Reshaping an antibody interface against a DUF6883 protein

A histidine projected from a loop beside several strands at this site on the target, a DUF6883 domain-containing protein from Sphingosinicellaceae. The binder was an antibody Fv. All structures and binding outcomes here were predicted from models rather than measured.

Target sequence: MVPDAKVRDYLLNPDNLQNGGKAGLFASFGFAAAEWSVLAAALSRHVIDNEVVAETISAHGTKYVVRCNLMSPDGRNPCMTSVWIVDVGGSIYRLVTAF

Starting design: VH: EVQLVQSGAEVKKPGESLRISCKGSGYSVTDYFIEWVRQMPGKGLEWMGDIDFDISKATYSPSFQGHVTISADKSISTAYLQWSSLKASDTAMYYCAREYAMISNLFDYWGQGTLVTVSS VL: DIVMTQTPLSLPVTPGEPASISCKSSQSLYYSNSGKDMLTWYLQKPGQSPQLLIYWASNRYSGVPDRFSGSGSGTDFTLKISRVEAEDVGVYYCQNQLLFPPTFGQGTKLEIK

The predicted pose of the binder on its target:
Amino acid sequence: MVPDAKVRDYLLNPDNLQNGGKAGLFASFGFAAAEWSVLAAALSRHVIDNEVVAETISAHGTKYVVRCNLMSPDGRNPCMTSVWIVDVGGSIYRLVTAF
Amino acid sequence: EVQLVQSGAEVKKPGESLRISCKGSGYSVTDYFIEWVRQMPGKGLEWMGDIDFDISKATYSPSFQGHVTISADKSISTAYLQWSSLKASDTAMYYCAREYAMISNLFDYWGQGTLVTVSS
Amino acid sequence: DIVMTQTPLSLPVTPGEPASISCKSSQSLYYSNSGKDMLTWYLQKPGQSPQLLIYWASNRYSGVPDRFSGSGSGTDFTLKISRVEAEDVGVYYCQNQLLFPPTFGQGTKLEIK
């Protein structure tokens, strides 16, 4: 699933110097830090509604790359990439990153 | 630009402890895994293990399980490789590398290496 | 563990001529779920850390010159350099990208003769 902290404290946090400008990117499509759950829901839909375009095995589990359209508040629904992992011994998609 | 900067060369005696570091910059460290690779003098590359910065979970090659500890401090974008008791056979070059976010087991950026020499 | 076997281990080459390096895996590296052969090539130039050249057997990494090409499938893979340049010297490694643990070939040292 999409961890609250990854969305709130990382992806949408403009003060997180490690997010590589992702907060600005998502904000440009209408995602707001105060309403971080909107992005969390959009990312959860992204993995369900879109195609897996790559699948690879890692020591931690199987990675899945998903594209394209992320439903955005401004309605532009940009073609975004989300990366997910199913941990070894697990069955749940955990968000690795999006961009 | 993406960079992985490792700590400096070490000269140690058998039985001593050691922790070496790998600091990432120019990218989102929680999006990536950091790998550790050993190269013994005049030999090839051996994958030792990695760490998922996001959840601080390390995974080890069976050959290195129990011999080293891999950890991270994501507040300073740094991964660590650590021995509690060095052996002469631990003399090697140690690289950190970044696993590409979208493709597992693809190491797209490498640190400069840390030479560890263990001798009596 | 998947054993990766490279040949030759030493490859002296005249500048401007082609070079070819073979890599064989003890198990198929084909991953049917992705339709890809999970084989990676690296170059370690003298005194440097490894650098990524080819992934998925045949895909050149960004910035890698066109003279490098990868081919093969299943258990048999080849890296070719169409015209060797002085900057291409070093040790070439293939890597199992498919299964845990990721394993490397022994290396092929390319030298100018």
């Amino acid at each position: 699933m999409v961890p609250d902290a990854k969305v709130r404290d990382y992806l949408l946090n403009p003060d997180n110097l490690q997010n590589g400008g992702k907060a600005g990117l998502f904000a440009s499509f209408g995602f707001a830090a105060a309403e971080w759950s909107v992005l969390a829901a959009a990312l959860s839909r992204h993995v369900i509604d879109n195609e897996v375009v790559a699948e690879t095995i890692s020591a931690h589990g199987t990675k899945y790359v998903v594209r394209c359209n992320l439903m955005s508040p401004d309605g532009r629904n940009p073609c975004m990439t989300s990366v997910w992992i199913v941990d070894v011994g697990g069955s749940i998609y955990r968000l690795v990153t999006a961009f | 630009e993406v960079q992985l900067v490792q700590s400096g060369a070490e000269v140690k005696k058998p039985g001593e402890s050691l922790r070496i570091s790998c600091k990432g910059s120019g990218y989102s460290v929680t999006d990536y895994f950091i790998e550790w690779v050993r190269q013994m003098p005049g030999k090839g590359l051996e994958w030792m293990g990695d760490i998922d910065f996001d959840i601080s979970k390390a995974t080890y090659s069976p050959s290195f399980q129990g011999h080293v500890t891999i950890s991270a401090d994501k507040s300073i974008s740094t991964a660590y490789l650590q021995w509690s008791s060095l052996k002469a056979s631990d003399t090697a070059m140690y690289y950190c590398a970044r696993e590409y976010a979208m493709i597992s087991n693809l190491f797209d950026y490498w640190g400069q290496g840390t030479l560890v020499t263990v001798s009596s | 563990d998947i054993v990766m076997t490279q040949t030759p281990l030493s490859l002296p080459v005249t500048p401007g001529e082609p070079a070819s390096i073979s890599c064989k895996s003890s198990q198929s590296l084909y991953y049917s779920n992705s339709g890809k052969d999970m084989l990676t090539w690296y170059l370690q130039k003298p005194g440097q850390s490894p650098q990524l050249l080819i992934y998925w057997a045949s895909n050149r990494y960004s910035g890698v010159p066109d003279r490098f090409s990868g081919s093969g499938s299943g258990t048999d893979f080849t890296l070719k350099i169409s015209r060797v340049e002085a900057e291409d010297v070093g040790v070439y490694y293939c890597q199992n990208q498919l299964l845990f643990p990721p394993t490397f070939g022994q290396g092929t040292k390319l030298e100018i003769k």

Numbering runs sequentially along each chain. Antibody residues are labelled heavy-chain or light-chain, and all others belong to the target. The starting design served as the first lead.

Trial 1 combined heavy-chain M102D with light-chain S34D and M38Y. The methionine in CDR-H3 had packed against Val65 and Phe99, the serine had hydrogen-bonded to the Glu55 backbone, and light-chain Met38 had grazed Glu55 and Thr56. The predicted consequence was weaker binding, and the mutations were dropped. No reliable pose emerged, although short carboxylates beside hydrophobic residues and near Glu55 were plausible liabilities.

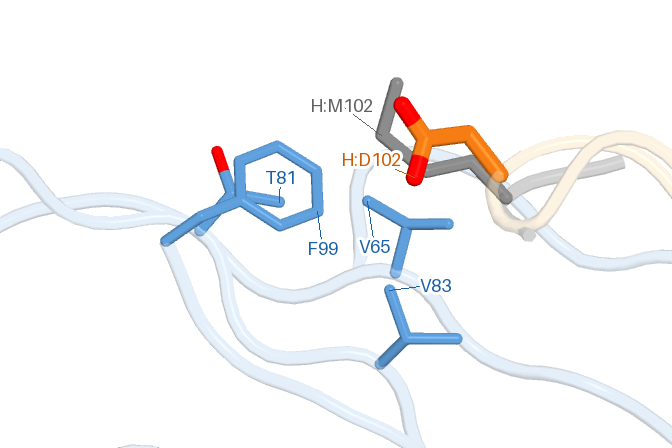
Heavy-chain M102D is overlaid on the earlier pose near Val65 and Phe99, with the old side chain gray, the new one orange and target residues blue. Dashes in these pictures mark polar contacts in a single prediction; the text follows the consensus of the predictions, so the two can differ.

Trial 2 introduced light-chain N33T and L98I. The asparagine had packed and hydrogen-bonded with Glu55, while the leucine lay at the edge of Ile57. Taken together, these appeared neutral for predicted binding, and the current lead stood. Threonine kept the packing without the hydrogen bond, suggesting that the bond was dispensable.

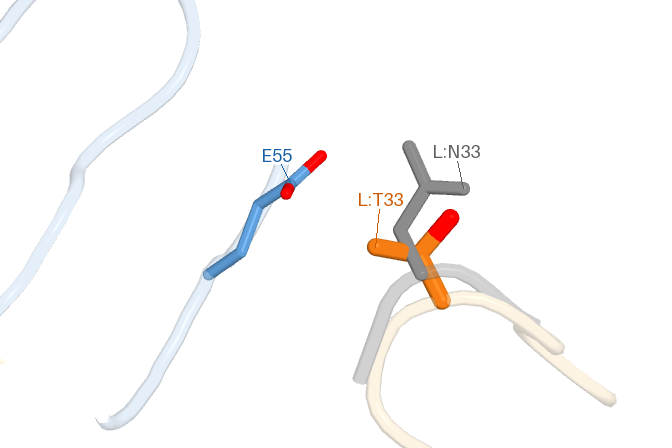
Light-chain N33T is shown beside Glu55.

Trial 3 made heavy-chain T59I in CDR-H2, where threonine had packed on Ala59 and hydrogen-bonded to His60. One would expect this variant to bind more tightly, and it became the current lead. Isoleucine packed against both residues, so covering this loop with nonpolar surface was probably worth more than the hydroxyl's bond.

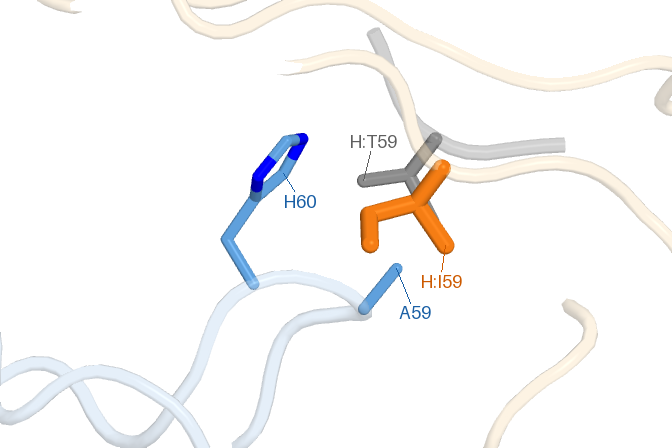
Heavy-chain T59I is shown with Ala59 and His60.

Trial 4 tried heavy-chain F33L and D52L. The phenylalanine had contacted His60, Lys63 and Ile85, and the aspartate had formed a salt bridge with Arg94, though close to Asp87. Modelled binding dropped, and the pair was discarded. Heavy-chain Leu33 reached only His60, and the salt bridge disappeared. Either loss could have outweighed any relief of repulsion from Asp87.

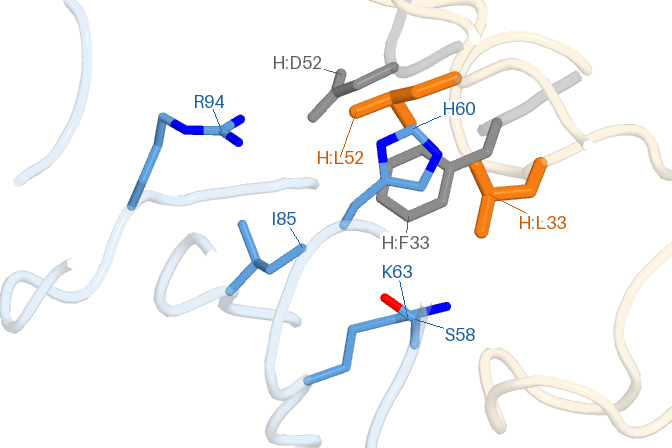
Heavy-chain F33L and D52L are shown with His60, Lys63, Ile85 and Arg94.

Trial 5 paired heavy-chain Y27F and S104L. The tyrosine had only brushed Gln18, whereas the serine had nestled against Thr56, Ile57 and Ser58, hydrogen-bonding to Thr56 through both backbone and side chain. Modelled with the target, the variant seemed a much weaker binder and was rejected. It had no dependable pose, perhaps because leucine was too bulky for the serine's place and lacked its hydroxyl.

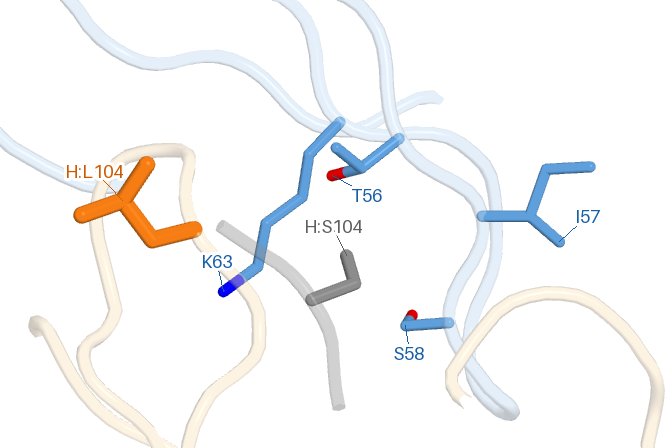
Heavy-chain S104L is overlaid on the earlier pose beside Thr56, Ile57 and Ser58.

Trial 6 made heavy-chain D50N and I59Q. The aspartate had packed and hydrogen-bonded with His60, and the isoleucine had covered Ala59 and His60. In this binder, the pair reduced predicted binding and was not kept. Asparagine retained the hydrogen bond but not the packing, while glutamine still touched both loop residues. The loop may have preferred a charged partner for His60, a nonpolar cover, or both.

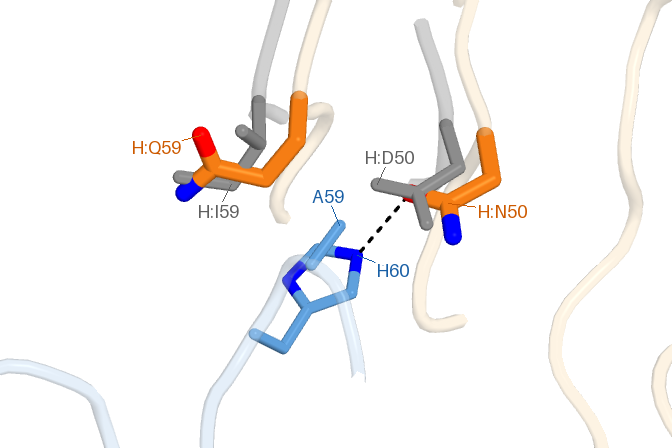
Heavy-chain D50N and I59Q are shown with Ala59 and His60.

Trial 7 introduced heavy-chain I103T and N105P. The isoleucine had skimmed Thr56, and the asparagine had hydrogen-bonded to the Ile57 backbone. The computed consequence was weaker binding, leaving the current lead unchanged. Proline packed on Ile57 without that bond, and nearby CDR-H3 residues lost packing on Val65 and backbone bonds to Thr56 and Lys63. Its rigid ring may have distorted the loop.

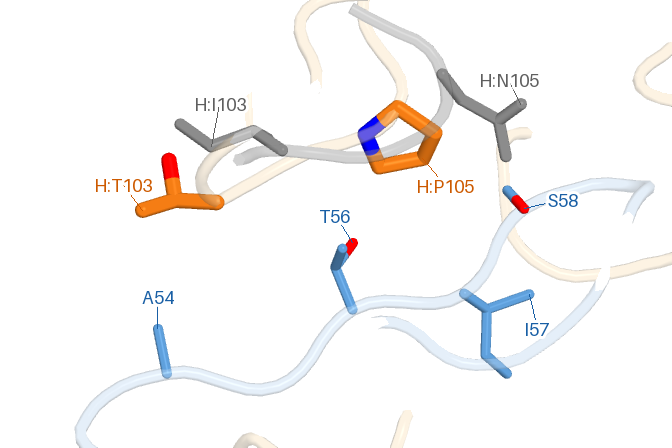
Heavy-chain I103T and N105P are shown with Ala54, Thr56, Ile57 and Ser58.

Trial 8 combined heavy-chain S104V with light-chain S34R, replacing serines that had hydrogen-bonded to Thr56 and the Glu55 backbone, respectively. Together they appeared to disfavor predicted binding strongly and were dropped. The complex could not be modelled with confidence. The parallel with trial 5 suggested a need for a small polar residue at heavy-chain position 104, although neither trial isolated it.

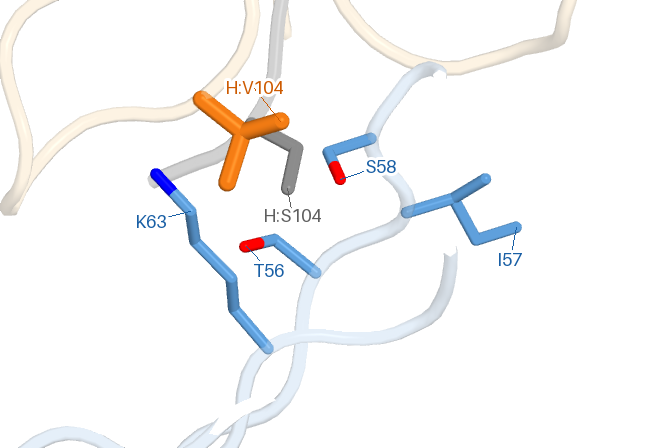
Heavy-chain S104V is shown with Thr56, Ile57 and Ser58.

Trial 9 made heavy-chain M102F and light-chain L98M. The methionine had packed on Val65, Val83 and Phe99, and the leucine had scarcely met Ile57. One would expect this variant to bind about as tightly as the current lead, which was retained. Phenylalanine kept the packing and also reached Thr81, so the patch apparently accommodated extra bulk without rewarding it.

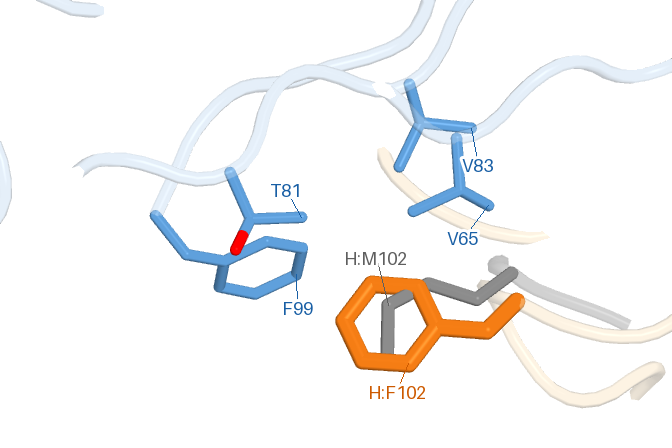
Heavy-chain M102F is shown with Val65, Thr81, Val83 and Phe99.

Trial 10 tried heavy-chain S28G and M102E. The serine had packed on Tyr10 and hydrogen-bonded to it and to the Gln18 backbone; the methionine had rested on Val65, Val83 and Phe99. Modelled binding rose, and both mutations entered the current lead. Glycine made little contact, but glutamate still packed on Val65 and Phe99 and formed a salt bridge with Arg67. Its extra methylene, relative to the aspartate of trial 1, may have carried the charge past the hydrophobic patch, though the mutations were not tested separately.

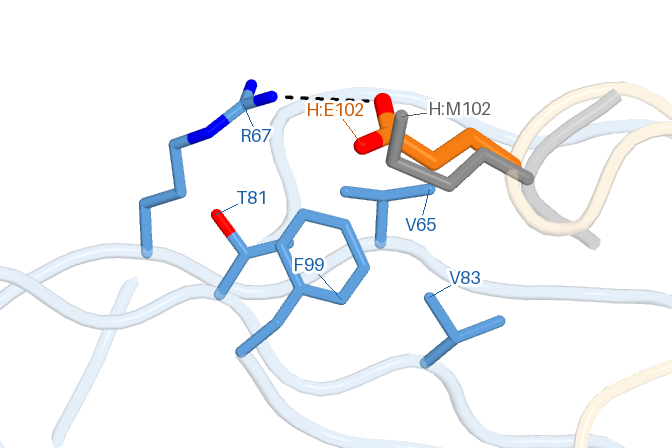
Heavy-chain M102E is shown with Val65, Arg67, Val83 and Phe99.

Trial 11 made light-chain Q97F in CDR-L3, where glutamine had grazed Ile57. In the model, the variant seemed no different as a binder and was set aside. Phenylalanine remained just as peripheral, which probably left its ring little to contribute.

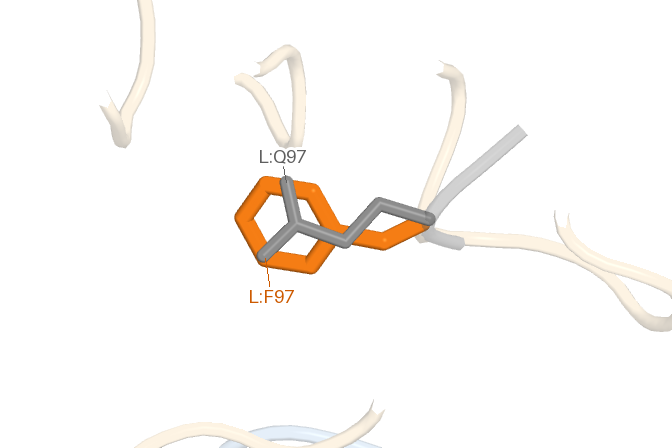
Light-chain Q97F is shown with no target residue close enough to draw.

Trial 12 paired heavy-chain A101V with light-chain M38E. The alanine's backbone had hydrogen-bonded to Lys63, and the methionine had lain at the fringe of Glu55 and Thr56. In this binder, the pair boosted predicted binding and was carried forward. Valine preserved the bond and added packing on Val83 and Phe99, while glutamate hardly touched the target. Better filling of the hydrophobic patch was the likelier explanation.

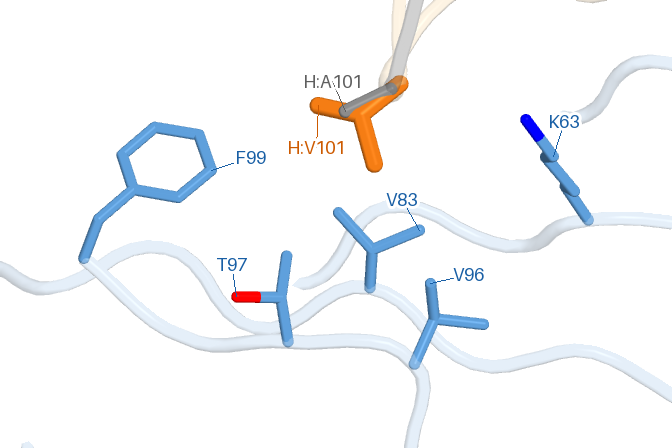
Heavy-chain A101V is shown with Lys63, Val83 and Phe99.

Trial 13 introduced heavy-chain V101P and E102M. The valine had packed on Val83 and Phe99, and the glutamate had paired with Arg67. The predicted consequence was weaker binding, so the current lead stayed. Proline kept the backbone bond to Lys63 but lost the packing, and methionine touched Val65 and Phe99 without a salt bridge. This supported the readings of trials 10 and 12 without separating the two losses.

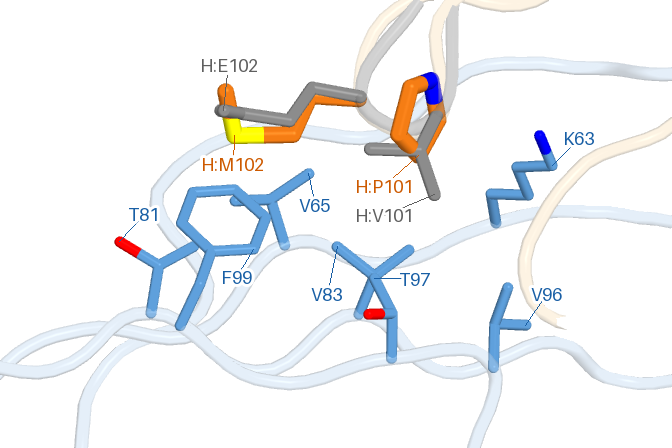
Heavy-chain V101P and E102M are shown with Lys63, Val65, Val83 and Phe99.

Trial 14 combined heavy-chain D31N and V101G with light-chain Y31H. The aspartate had hydrogen-bonded to Tyr10 and Thr97 and paired with Lys22. The valine had contacted Lys63, Val83 and Phe99, and the tyrosine had hydrogen-bonded to Glu55 and packed on Ile57. Together these appeared to disfavor predicted binding sharply and were rejected. No trustworthy pose was found, possibly because charge pairing and packing were stripped from separate regions at once.

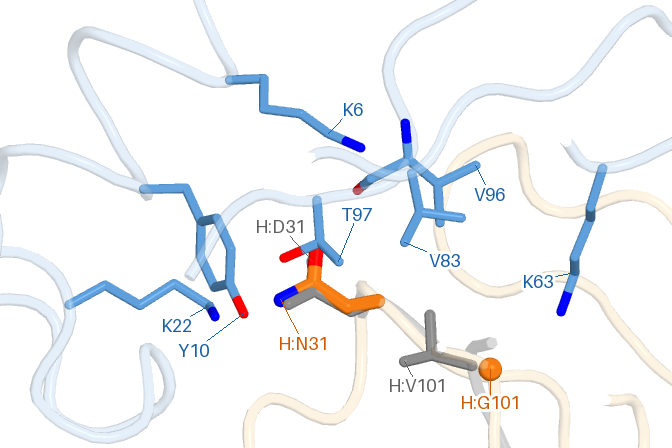
Heavy-chain D31N and V101G are overlaid on the earlier pose with Tyr10, Lys22, Val83 and Thr97.

Trial 15 made heavy-chain I51Y, replacing a residue in marginal contact with His60. One would expect this variant to bind about as tightly as the current lead, and it was not adopted. Tyrosine also only brushed His60, suggesting that this side chain contributed little directly.

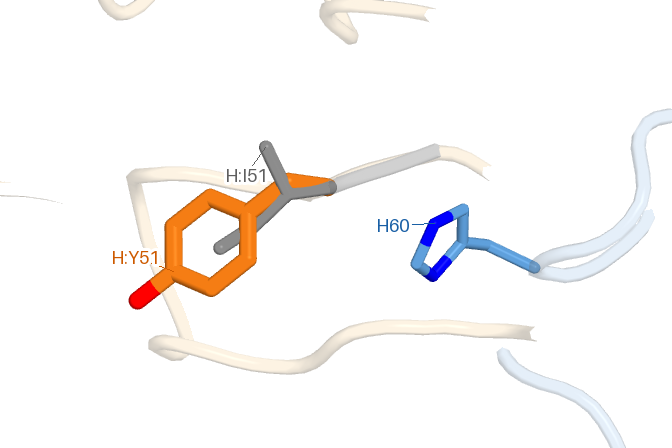
Heavy-chain I51Y is shown near His60.

Trial 16 tried heavy-chain V29F, Y32H and I51Y. The valine had grazed Tyr10 and Gln18, the tyrosine had made no persistent target contact, and the isoleucine had skirted His60. Modelled binding rose, and the variant became the current lead. Heavy-chain Phe29 formed a backbone-to-backbone hydrogen bond with Gln18, and heavy-chain Lys57 gained packing on His60, while the other two new residues contributed little contact. Because I51Y alone had been neutral, a reshaped CDR-H1 was a plausible cause, though the contacts did not settle this.

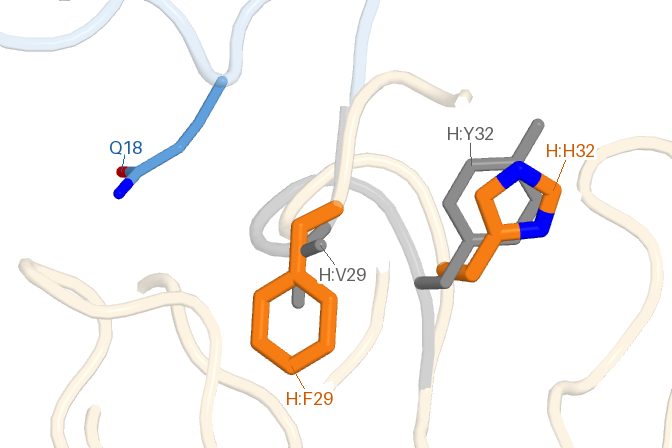
Heavy-chain V29F and Y32H are shown near Gln18.

This variant was the best overall and was predicted to bind far better than the starting design, with a confidently modelled interface. It carried heavy-chain S28G, V29F, Y32H, I51Y, T59I, A101V and M102E, plus light-chain M38E.

Final design: VH: EVQLVQSGAEVKKPGESLRISCKGSGYGFTDHFIEWVRQMPGKGLEWMGDYDFDISKAIYSPSFQGHVTISADKSISTAYLQWSSLKASDTAMYYCAREYVEISNLFDYWGQGTLVTVSS VL: DIVMTQTPLSLPVTPGEPASISCKSSQSLYYSNSGKDELTWYLQKPGQSPQLLIYWASNRYSGVPDRFSGSGSGTDFTLKISRVEAEDVGVYYCQNQLLFPPTFGQGTKLEIK

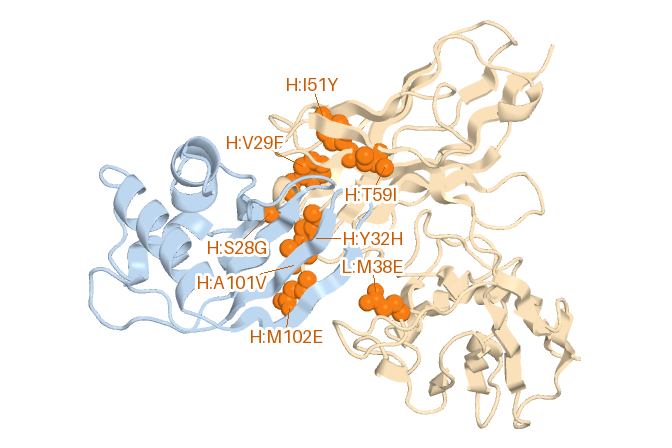
The final complex is shown with the target pale blue, the binder pale orange and the changed side chains as orange spheres.

The predictions favored a binder that covered the target's nonpolar surfaces and met its basic residues with carboxylates. The His60 loop suited isoleucine at heavy-chain position 59, with heavy-chain Phe33 and Asp50 alongside. The Val65, Val83 and Phe99 patch suited valine at heavy-chain position 101 and a glutamate at 102 long enough to reach Arg67. Heavy-chain Asp31, Asp52, Asp54 and Glu99 supplied further charge partners for Lys22, Arg94, Lys6 and Lys63. Along the strand from Glu55 to Ser58, the favored designs kept small polar heavy-chain Ser104 and Asn105 and aromatic light-chain Tyr31.

With the caveat that most mutations were tested in groups, the predictions argued against larger hydrophobic residues at heavy-chain position 104, proline in CDR-H3, and removal of the carboxylates facing Lys22, His60, Arg67 or Arg94. Added bulk at peripheral positions brought no predicted benefit by itself.